Q: The target is terephthalate 1,2-dioxygenase from Gammaproteobacteria.

Target sequence: MNQTQRERIEALYADYVAAIDEDRLEEWPAFFKEHCLYRITNRRDFDRGLKHGAMWANSLGMLKDRISALREANIYEDHTYRHITSAFRVLESNEQEAWVNANFLVIRTMQNGDMSLFAAGTYQDHIVFEGNDTYLAERIVICDSQKLDTLLAIPL

Starting binder: GKLNFNFPYVDISFLALIVTIFLKRNPGVKERKITEKDEDEFAKLVRSKSTPKYEKDDAKEFFRQVLN

Computed backbone of the complex, before any changes:
Amino acid sequence: MNQTQRERIEALYADYVAAIDEDRLEEWPAFFKEHCLYRITNRRDFDRGLKHGAMWANSLGMLKDRISALREANIYEDHTYRHITSAFRVLESNEQEAWVNANFLVIRTMQNGDMSLFAAGTYQDHIVFEGNDTYLAERIVICDSQKLDTLLAIPL
Amino acid sequence: GKLNFNFPYVDISFLALIVTIFLKRNPGVKERKITEKDEDEFAKLVRSKSTPKYEKDDAKEFFRQVLN
């Protein structure tokens, strides 16, 4: 992987978490390819090869529909979320794409100030470089806990 | 358990959001046993909110698991 590609992935990850944490959720789907995979599962199920999970989406349209539904349900309005992402590890790359892993933490702060660990785990990402643009073709979110709240989850 | 979240290739989190919307629009539903008409109306709501249309039976099964 060349240094320019590494810098582009770093920017992608920074912009991705900023969009979510700063409540610009309508910008989130655009980080993905039109035909993509976004999946949330847990370590146990993932290691067993099970294809189920809290979330599965294979198109930009599905991601947009999720954000619209989140806004209409309107139950995350008074919470603050903070994503912290580790440095990423490159598994494989070429001039057009990369497969990378990173660790993540998400802290939720309630309106009363109570802070809690919302999720922790690993991203398994497939990233594509198209001209000056960088996209997620695939993000598999692998949470460490089986007790992930599947109702009304923000993007991870 | 009572809830089976083993729906491969289904966005369970999205369906849960649509249940929330449905209950806001129909607050009496959680106070009574759901009917086939409630299931039909839920499936219609899911399909109106999704770009690729969900199968009606998948939506109804999720709805039954959540509210029964």

A: Every structure and binding outcome here is computed, not measured.

Q: Binder loop residues Pro8 and Tyr9 rest on target Lys51, and Tyr9 also on Trp56. Would Pro8Ile with Tyr9Phe make predicted binding worse or better?

A: Neither, so the starting binder stays. Phe9 keeps the Trp56 contact, but both positions leave Lys51, which suggests that contact matters little.

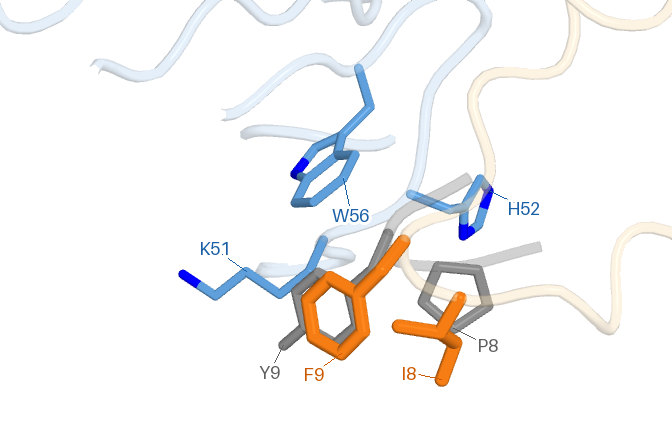
Pro8Ile and Tyr9Phe near target Lys51, His52 and Trp56, with old side chains gray, new ones orange and target residues blue. Each close-up shows one of several predicted models, with close polar atoms joined by dashes; a bond that most other predictions lack is treated as absent in the text.

Q: In the same loop, Phe5 grazes target His52 and Asn6 has no steady partner. Do Phe5Tyr and Asn6Ser impair binding?

A: No, predicted binding is intact, though without a gain to carry forward. Now Ser6 brushes His52 and Tyr5 has no lasting contact. Both seem peripheral.

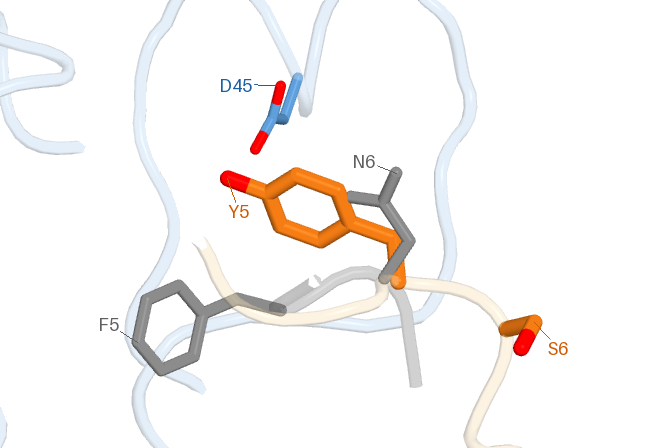
Phe5Tyr and Asn6Ser with target Asp45, the old binder laid onto the new pose.

Q: Leu17, in the binder's first helix, sits against target Ala69, Leu70 and Leu152, while loop residue Ser50 skims target Asp65. How do Leu17Trp and Ser50Leu affect recognition?

A: Predicted recognition suffers badly, and no reliable pose emerges. Tryptophan may be too bulky for that hydrophobic patch, though Ser50Leu could contribute.

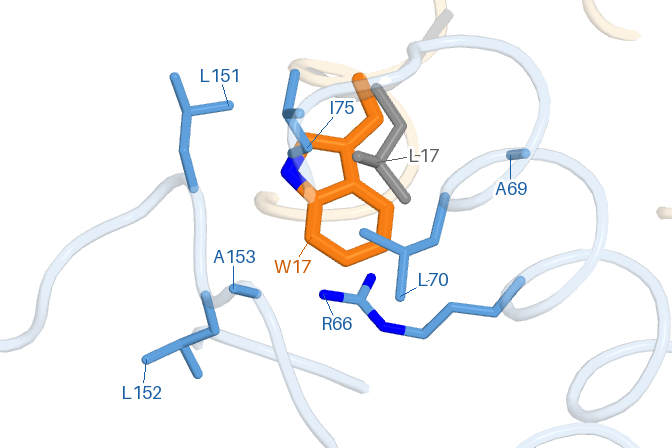
Leu17Trp among target Arg66, Ala69, Leu70 and Leu152.

Q: Binder Val10 lightly touches target Trp56. True or false: Val10Tyr with Leu17His, at that hydrophobic patch, binds less tightly than the best design so far.

A: True, as predicted, and the binder's placement becomes uncertain. Polar histidine probably suits the patch poorly, but its effect can't be separated from Val10Tyr.

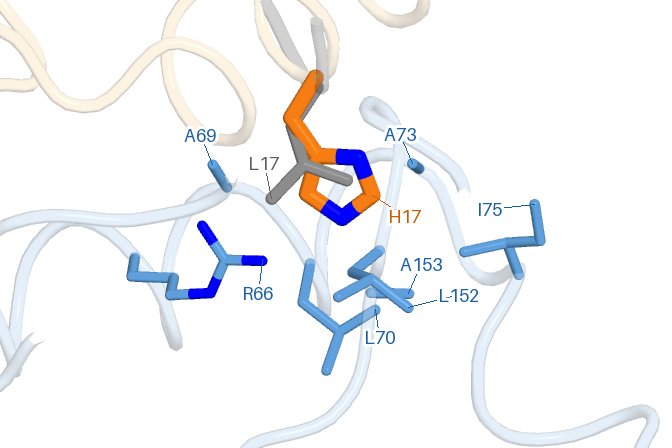
Leu17His facing target Ala69, Leu70 and Leu152.

Q: Lys24, in the first helix, hydrogen-bonds to the backbone of target Ala73. How does Lys24Arg, with Asn6Glu in the loop, change affinity?

A: It probably leaves it unchanged, so neither is kept. Arg24 lies against Ala73 and bonds to the backbone of both Glu72 and Ala73, apparently doing lysine's job. Glu6 finds no steady partner.

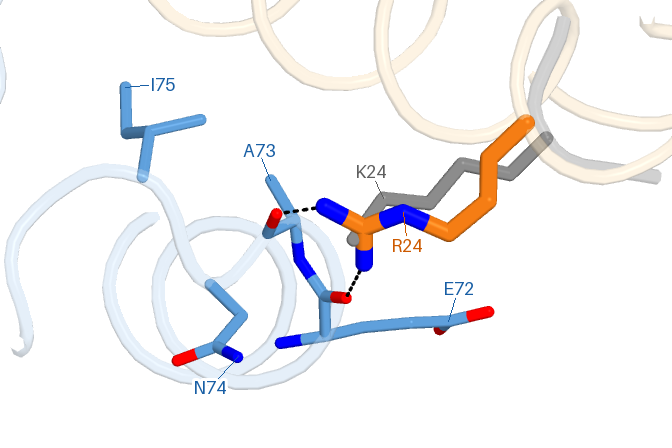
Lys24Arg beside target Glu72, Ala73 and Asn74.

Q: On that helix, Phe14 covers target Asp65, Arg66 and Ala69, and Ile21 meets target Ala69, Glu72 and Ala73. Would Phe14Leu with Ile21Glu be worse or better?

A: Far worse in the prediction, with no dependable pose. Leucine offers less surface than the ring, and glutamate brings negative charge near Glu72. Either could be responsible.

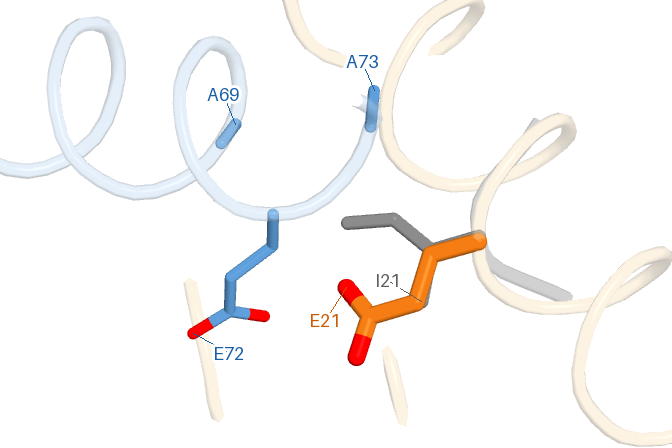
Ile21Glu opposite target Ala69, Glu72 and Ala73.

Q: Do Phe14Gly and Lys24Val, replacing that ring and the lysine bonded to target Ala73, impair binding?

A: Yes, predicted binding is impaired. Gly14 only grazes target Arg66, and Val24 makes no steady contact. Lost packing and a lost hydrogen bond are both plausible causes, and glycine can also loosen a helix.

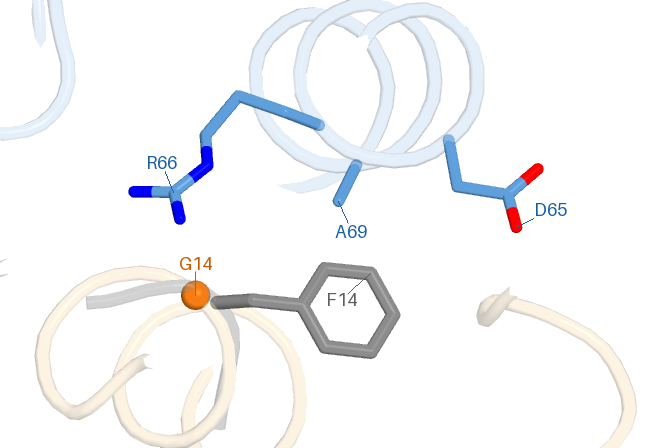
Phe14Gly opposite target Asp65, Arg66 and Ala69.

Q: Asp11, just before the first helix, touches target Met55 and forms a salt bridge with target Arg66, which Phe14 also contacts. What do Asp11Pro and Phe14Leu do to recognition?

A: It is predicted to suffer severely, leaving no trustworthy pose. Proline cannot form the salt bridge and leucine lacks the ring, so the binder may lose two holds on Arg66 at once.

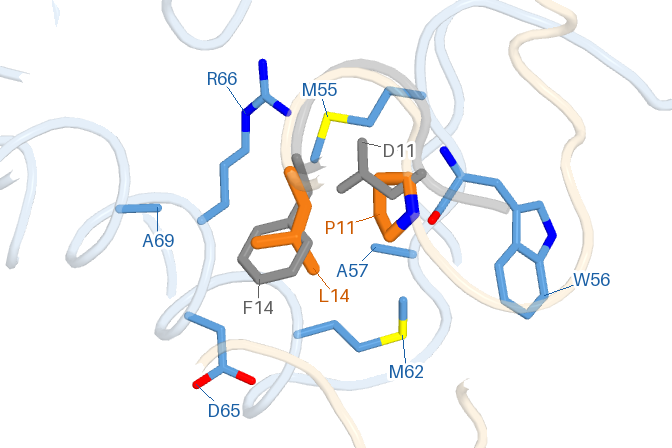
Asp11Pro and Phe14Leu near target Met55, Asp65, Arg66 and Ala69, the variant laid onto the earlier design's pose.

Q: True or false: Phe5Tyr, at the edge by target His52, with Leu17Met, against target Ala69, Leu70 and Leu152, weakens binding.

A: False; predicted binding is roughly equal, and the starting binder stays. Tyr5 brushes His52, while Met17 keeps Ala69 and Leu70 and trades Leu152 for Arg66 and Ala153. A flexible hydrophobic chain seems to fit where tryptophan and histidine may not.

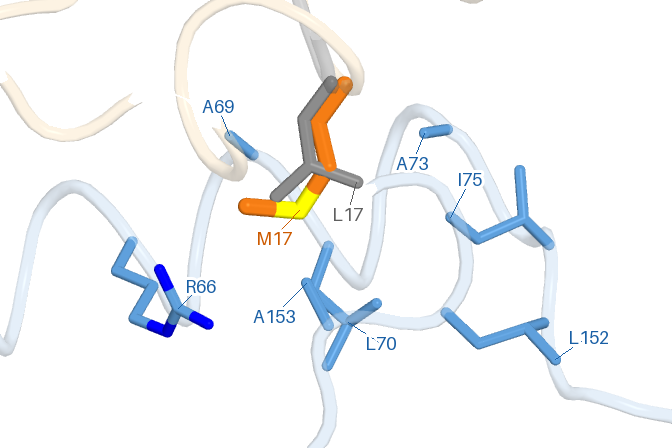
Leu17Met among target Arg66, Ala69, Leu70 and Ala153.

Q: Binder Asp11 pairs with target Arg66, and Arg25, in the first helix, with target Glu72. How do Asp11Glu and Arg25Asp change affinity?

A: They probably lower it. Glu11 has no steady contact, Asp25 puts like charge beside Glu72, and binder Ile12 loses its backbone hydrogen bond to target Ala54. Losing both salt bridges is a likely cause.

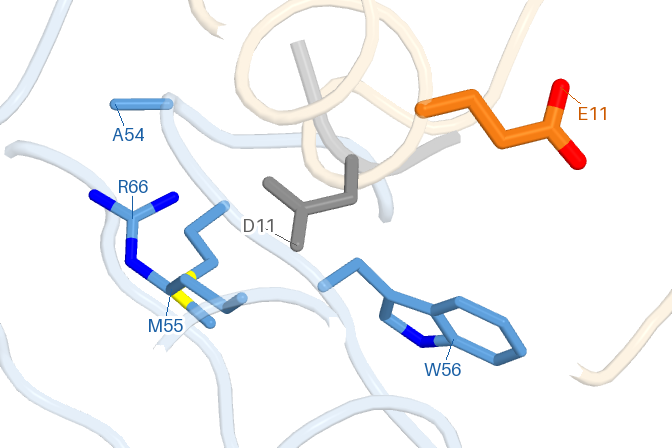
Asp11Glu near target Ala54, Met55, Trp56 and Arg66.

Q: Would Tyr9Glu, where the ring meets target Lys51 and Trp56, with Asp11Lys, at the salt bridge to target Arg66, be worse or better?

A: Much worse, by prediction, and the pose is unresolved. Lys11 would bring positive charge toward Arg66, a plausible cause, though Tyr9Glu may share responsibility.

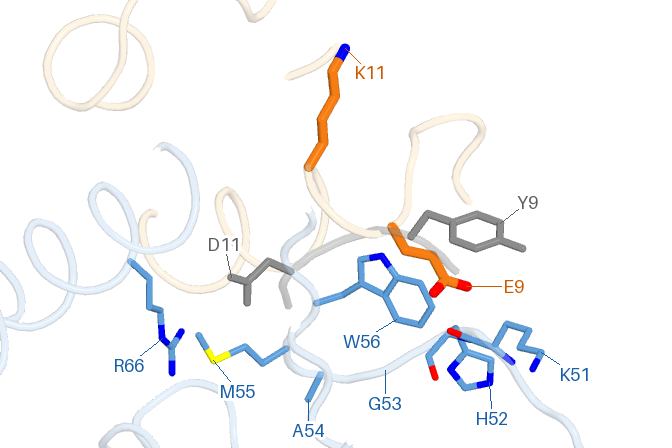
Tyr9Glu and Asp11Lys near target Lys51, Met55, Trp56 and Arg66.

Q: Early in the first helix, Ser13 hydrogen-bonds to target Arg66 and the backbone of Ala54, and Ala16 touches target Leu151. Do Ser13Pro and Ala16Met impair binding?

A: No, predicted binding holds level, and neither is adopted. Pro13 nestles against target Met55, Arg66 and Leu152, Met16 reaches Thr150, and binder Val10 gains a backbone bond to Trp56. These may offset the losses: serine's bonds, binder Ile21's contact with Ala69, and a hydrogen bond from binder Thr51 to Asp65.

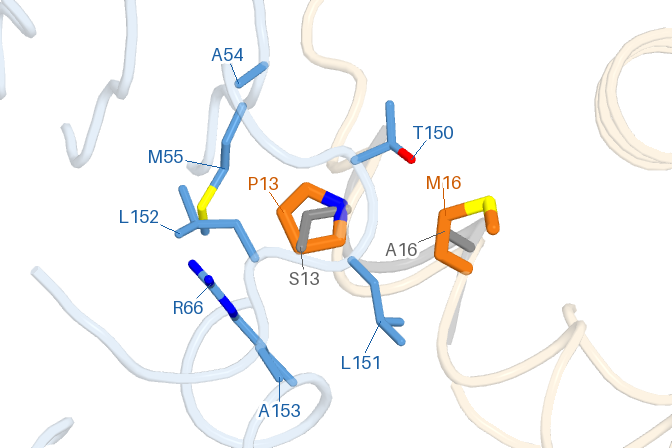
Ser13Pro and Ala16Met near target Met55, Arg66, Thr150 and Leu152.

Q: In the binder's opening loop, Phe7 skims target His52 and Tyr9 leans on target Lys51 and Trp56. How do Phe7Glu and Tyr9Gly affect recognition?

A: Predicted recognition improves greatly, and this becomes the best design so far. Glu7 only grazes His52, and Gly9 only grazes Trp56, so the contacts don't explain the gain. Glycine may let the loop settle more comfortably, or glutamate may suit the positive charge of Lys51.

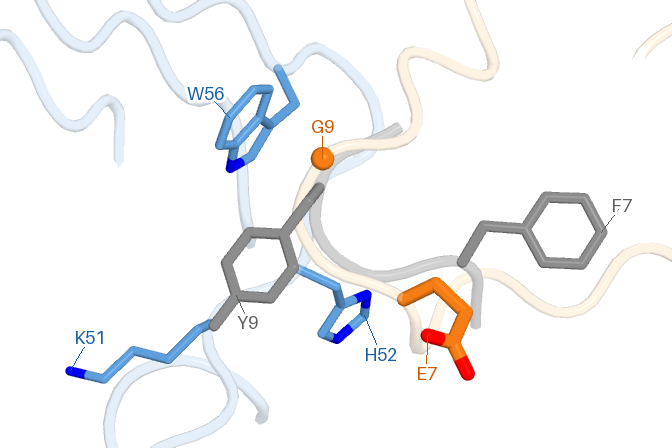
Phe7Glu and Tyr9Gly near target Lys51, His52 and Trp56.

Q: Gly9 now brushes target Trp56, and binder loop residue Thr51 hydrogen-bonds to target Asp65. True or false: Gly9Tyr with Thr51Ala binds less tightly than the best design so far.

A: True, the prediction is weaker, so both are dropped. Tyr9 rests on Trp56 again and binder Pro8 gains a backbone bond there, but Ala51 hardly reaches Asp65. Binder Lys53 takes over from Pro52 at target Met62. The cost could come from the lost threonine bonds, a stiffer loop, or both.

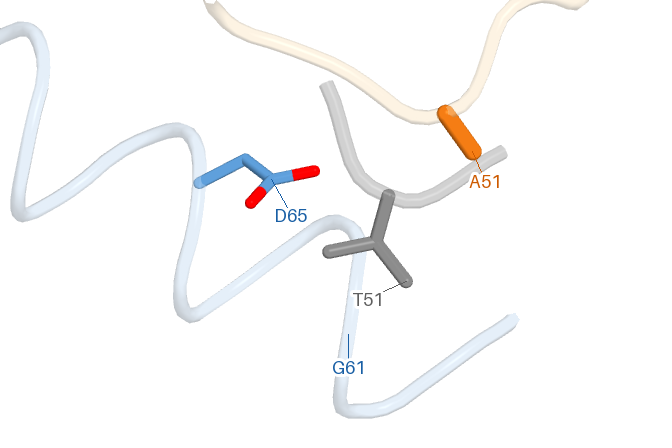
Thr51Ala near target Gly61 and Asp65.

Q: Ser48, in the binder's third helix, has no steady partner, and Pro52, in the following loop, lies on target Met62. How do Ser48Lys and Pro52Lys change affinity?

A: They probably raise it, and both join Glu7 and Gly9 in the best design so far. Lys48 has no steady partner either, Lys52 keeps the Met62 contact, and binder Thr51 adds packing against target Asp65. Positive charge near that aspartate or a freer backbone may help, but neither replacement can be credited alone.

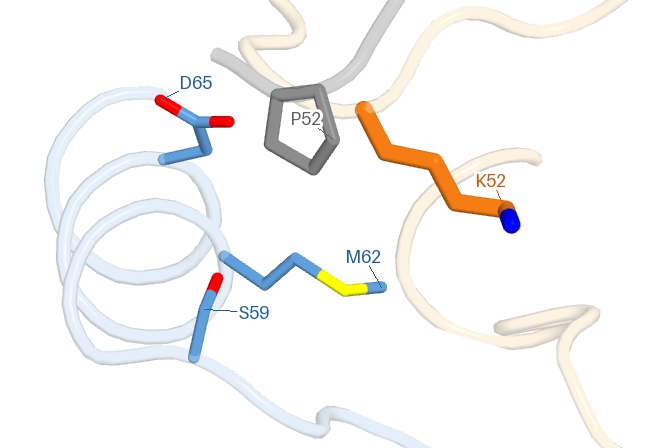
Pro52Lys near target Ser59, Met62 and Asp65.

Q: Binder Leu17 now sits against target Ala69, Leu70 and Ile75, with Gly9 still skimming target Trp56. Would Gly9Gln with Leu17Trp be worse or better?

A: Far worse in the prediction. Gln9 settles on Trp56 and Trp17 adds target Arg66 and Leu152, yet binder Ser13 loses a hydrogen bond to the backbone of Leu152. Extra contact need not mean better fit: tryptophan may crowd the patch, and the loop also gives up its glycine.

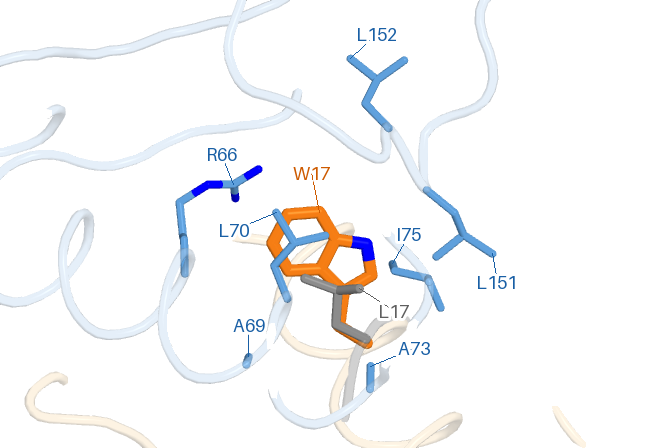
Leu17Trp among target Arg66, Ala69, Leu70, Ile75 and Leu152.

Q: Binder Asn6 now rests on target His52, and Asp11 touches target Met55 and Trp56 while pairing with Arg66. Do Asn6Leu and Asp11Glu impair binding?

A: Yes, predicted binding is heavily impaired. Both positions keep their partners, salt bridge included. Binder Ala16 and Leu17 gain contacts with target Leu151 and Arg66, respectively, while Ser13 again loses its bond to Leu152. This hardly explains so large a drop. Longer glutamate may shift the start of the helix, though Leu6 could also matter.

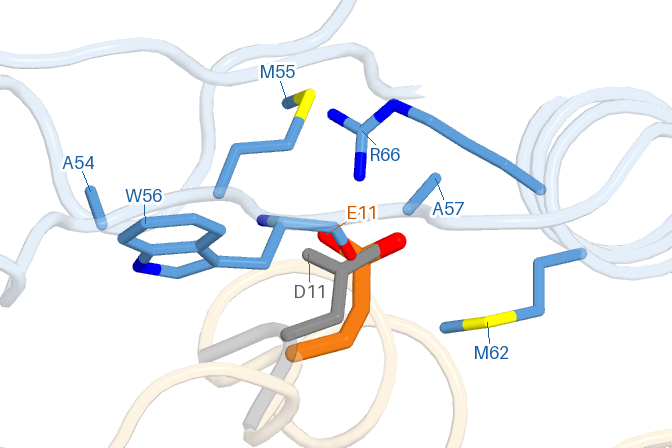
Asp11Glu near target Met55, Trp56 and Arg66.

Q: Which design is best overall?

A: The one carrying Phe7Glu, Tyr9Gly, Ser48Lys and Pro52Lys. It is predicted to bind far better than the start, with a confidently modelled interface.

Final binder: GKLNFNEPGVDISFLALIVTIFLKRNPGVKERKITEKDEDEFAKLVRKKSTKKYEKDDAKEFFRQVLN

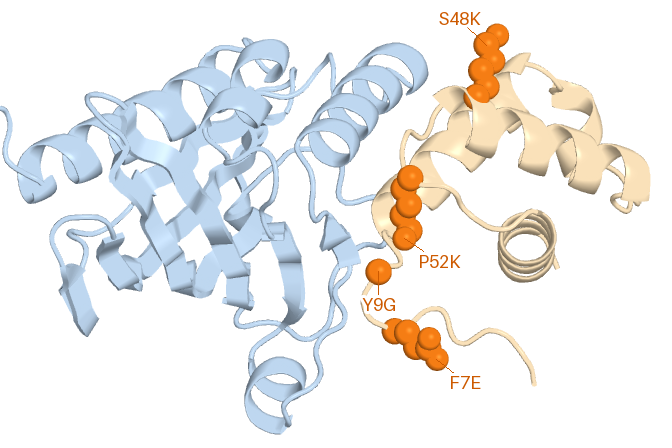
The whole final complex, with the target pale blue, the binder pale orange and side chains that differ from the start as orange spheres.

Q: What does this target want from a binder?

A: The predictions favor a hydrophobic helix face laid along target residues 65 to 73: aromatic Phe14, leucine or methionine at 17, and Thr20 and Ile21 against target Ala73.

Around that face, they favor polar anchors. Binder Asp11 pairs with target Arg66, Arg25 and Lys49 pair with target Glu72, lysine or arginine at 24 bonds to the target backbone, and Thr51 holds target Asp65. Binder Ser13 bonds to target Ala54, Arg66 and Leu152, although proline was tolerated there alongside Met16. The gains come at the margins, from Glu7 with Gly9 and from lysines at 48 and 52.

The predictions disfavor variants with tryptophan or histidine at 17, a smaller residue at 14, acids facing target Glu72, or a replacement for Asp11, even glutamate. Every replacement came in a pair, so these single-position preferences remain inferences.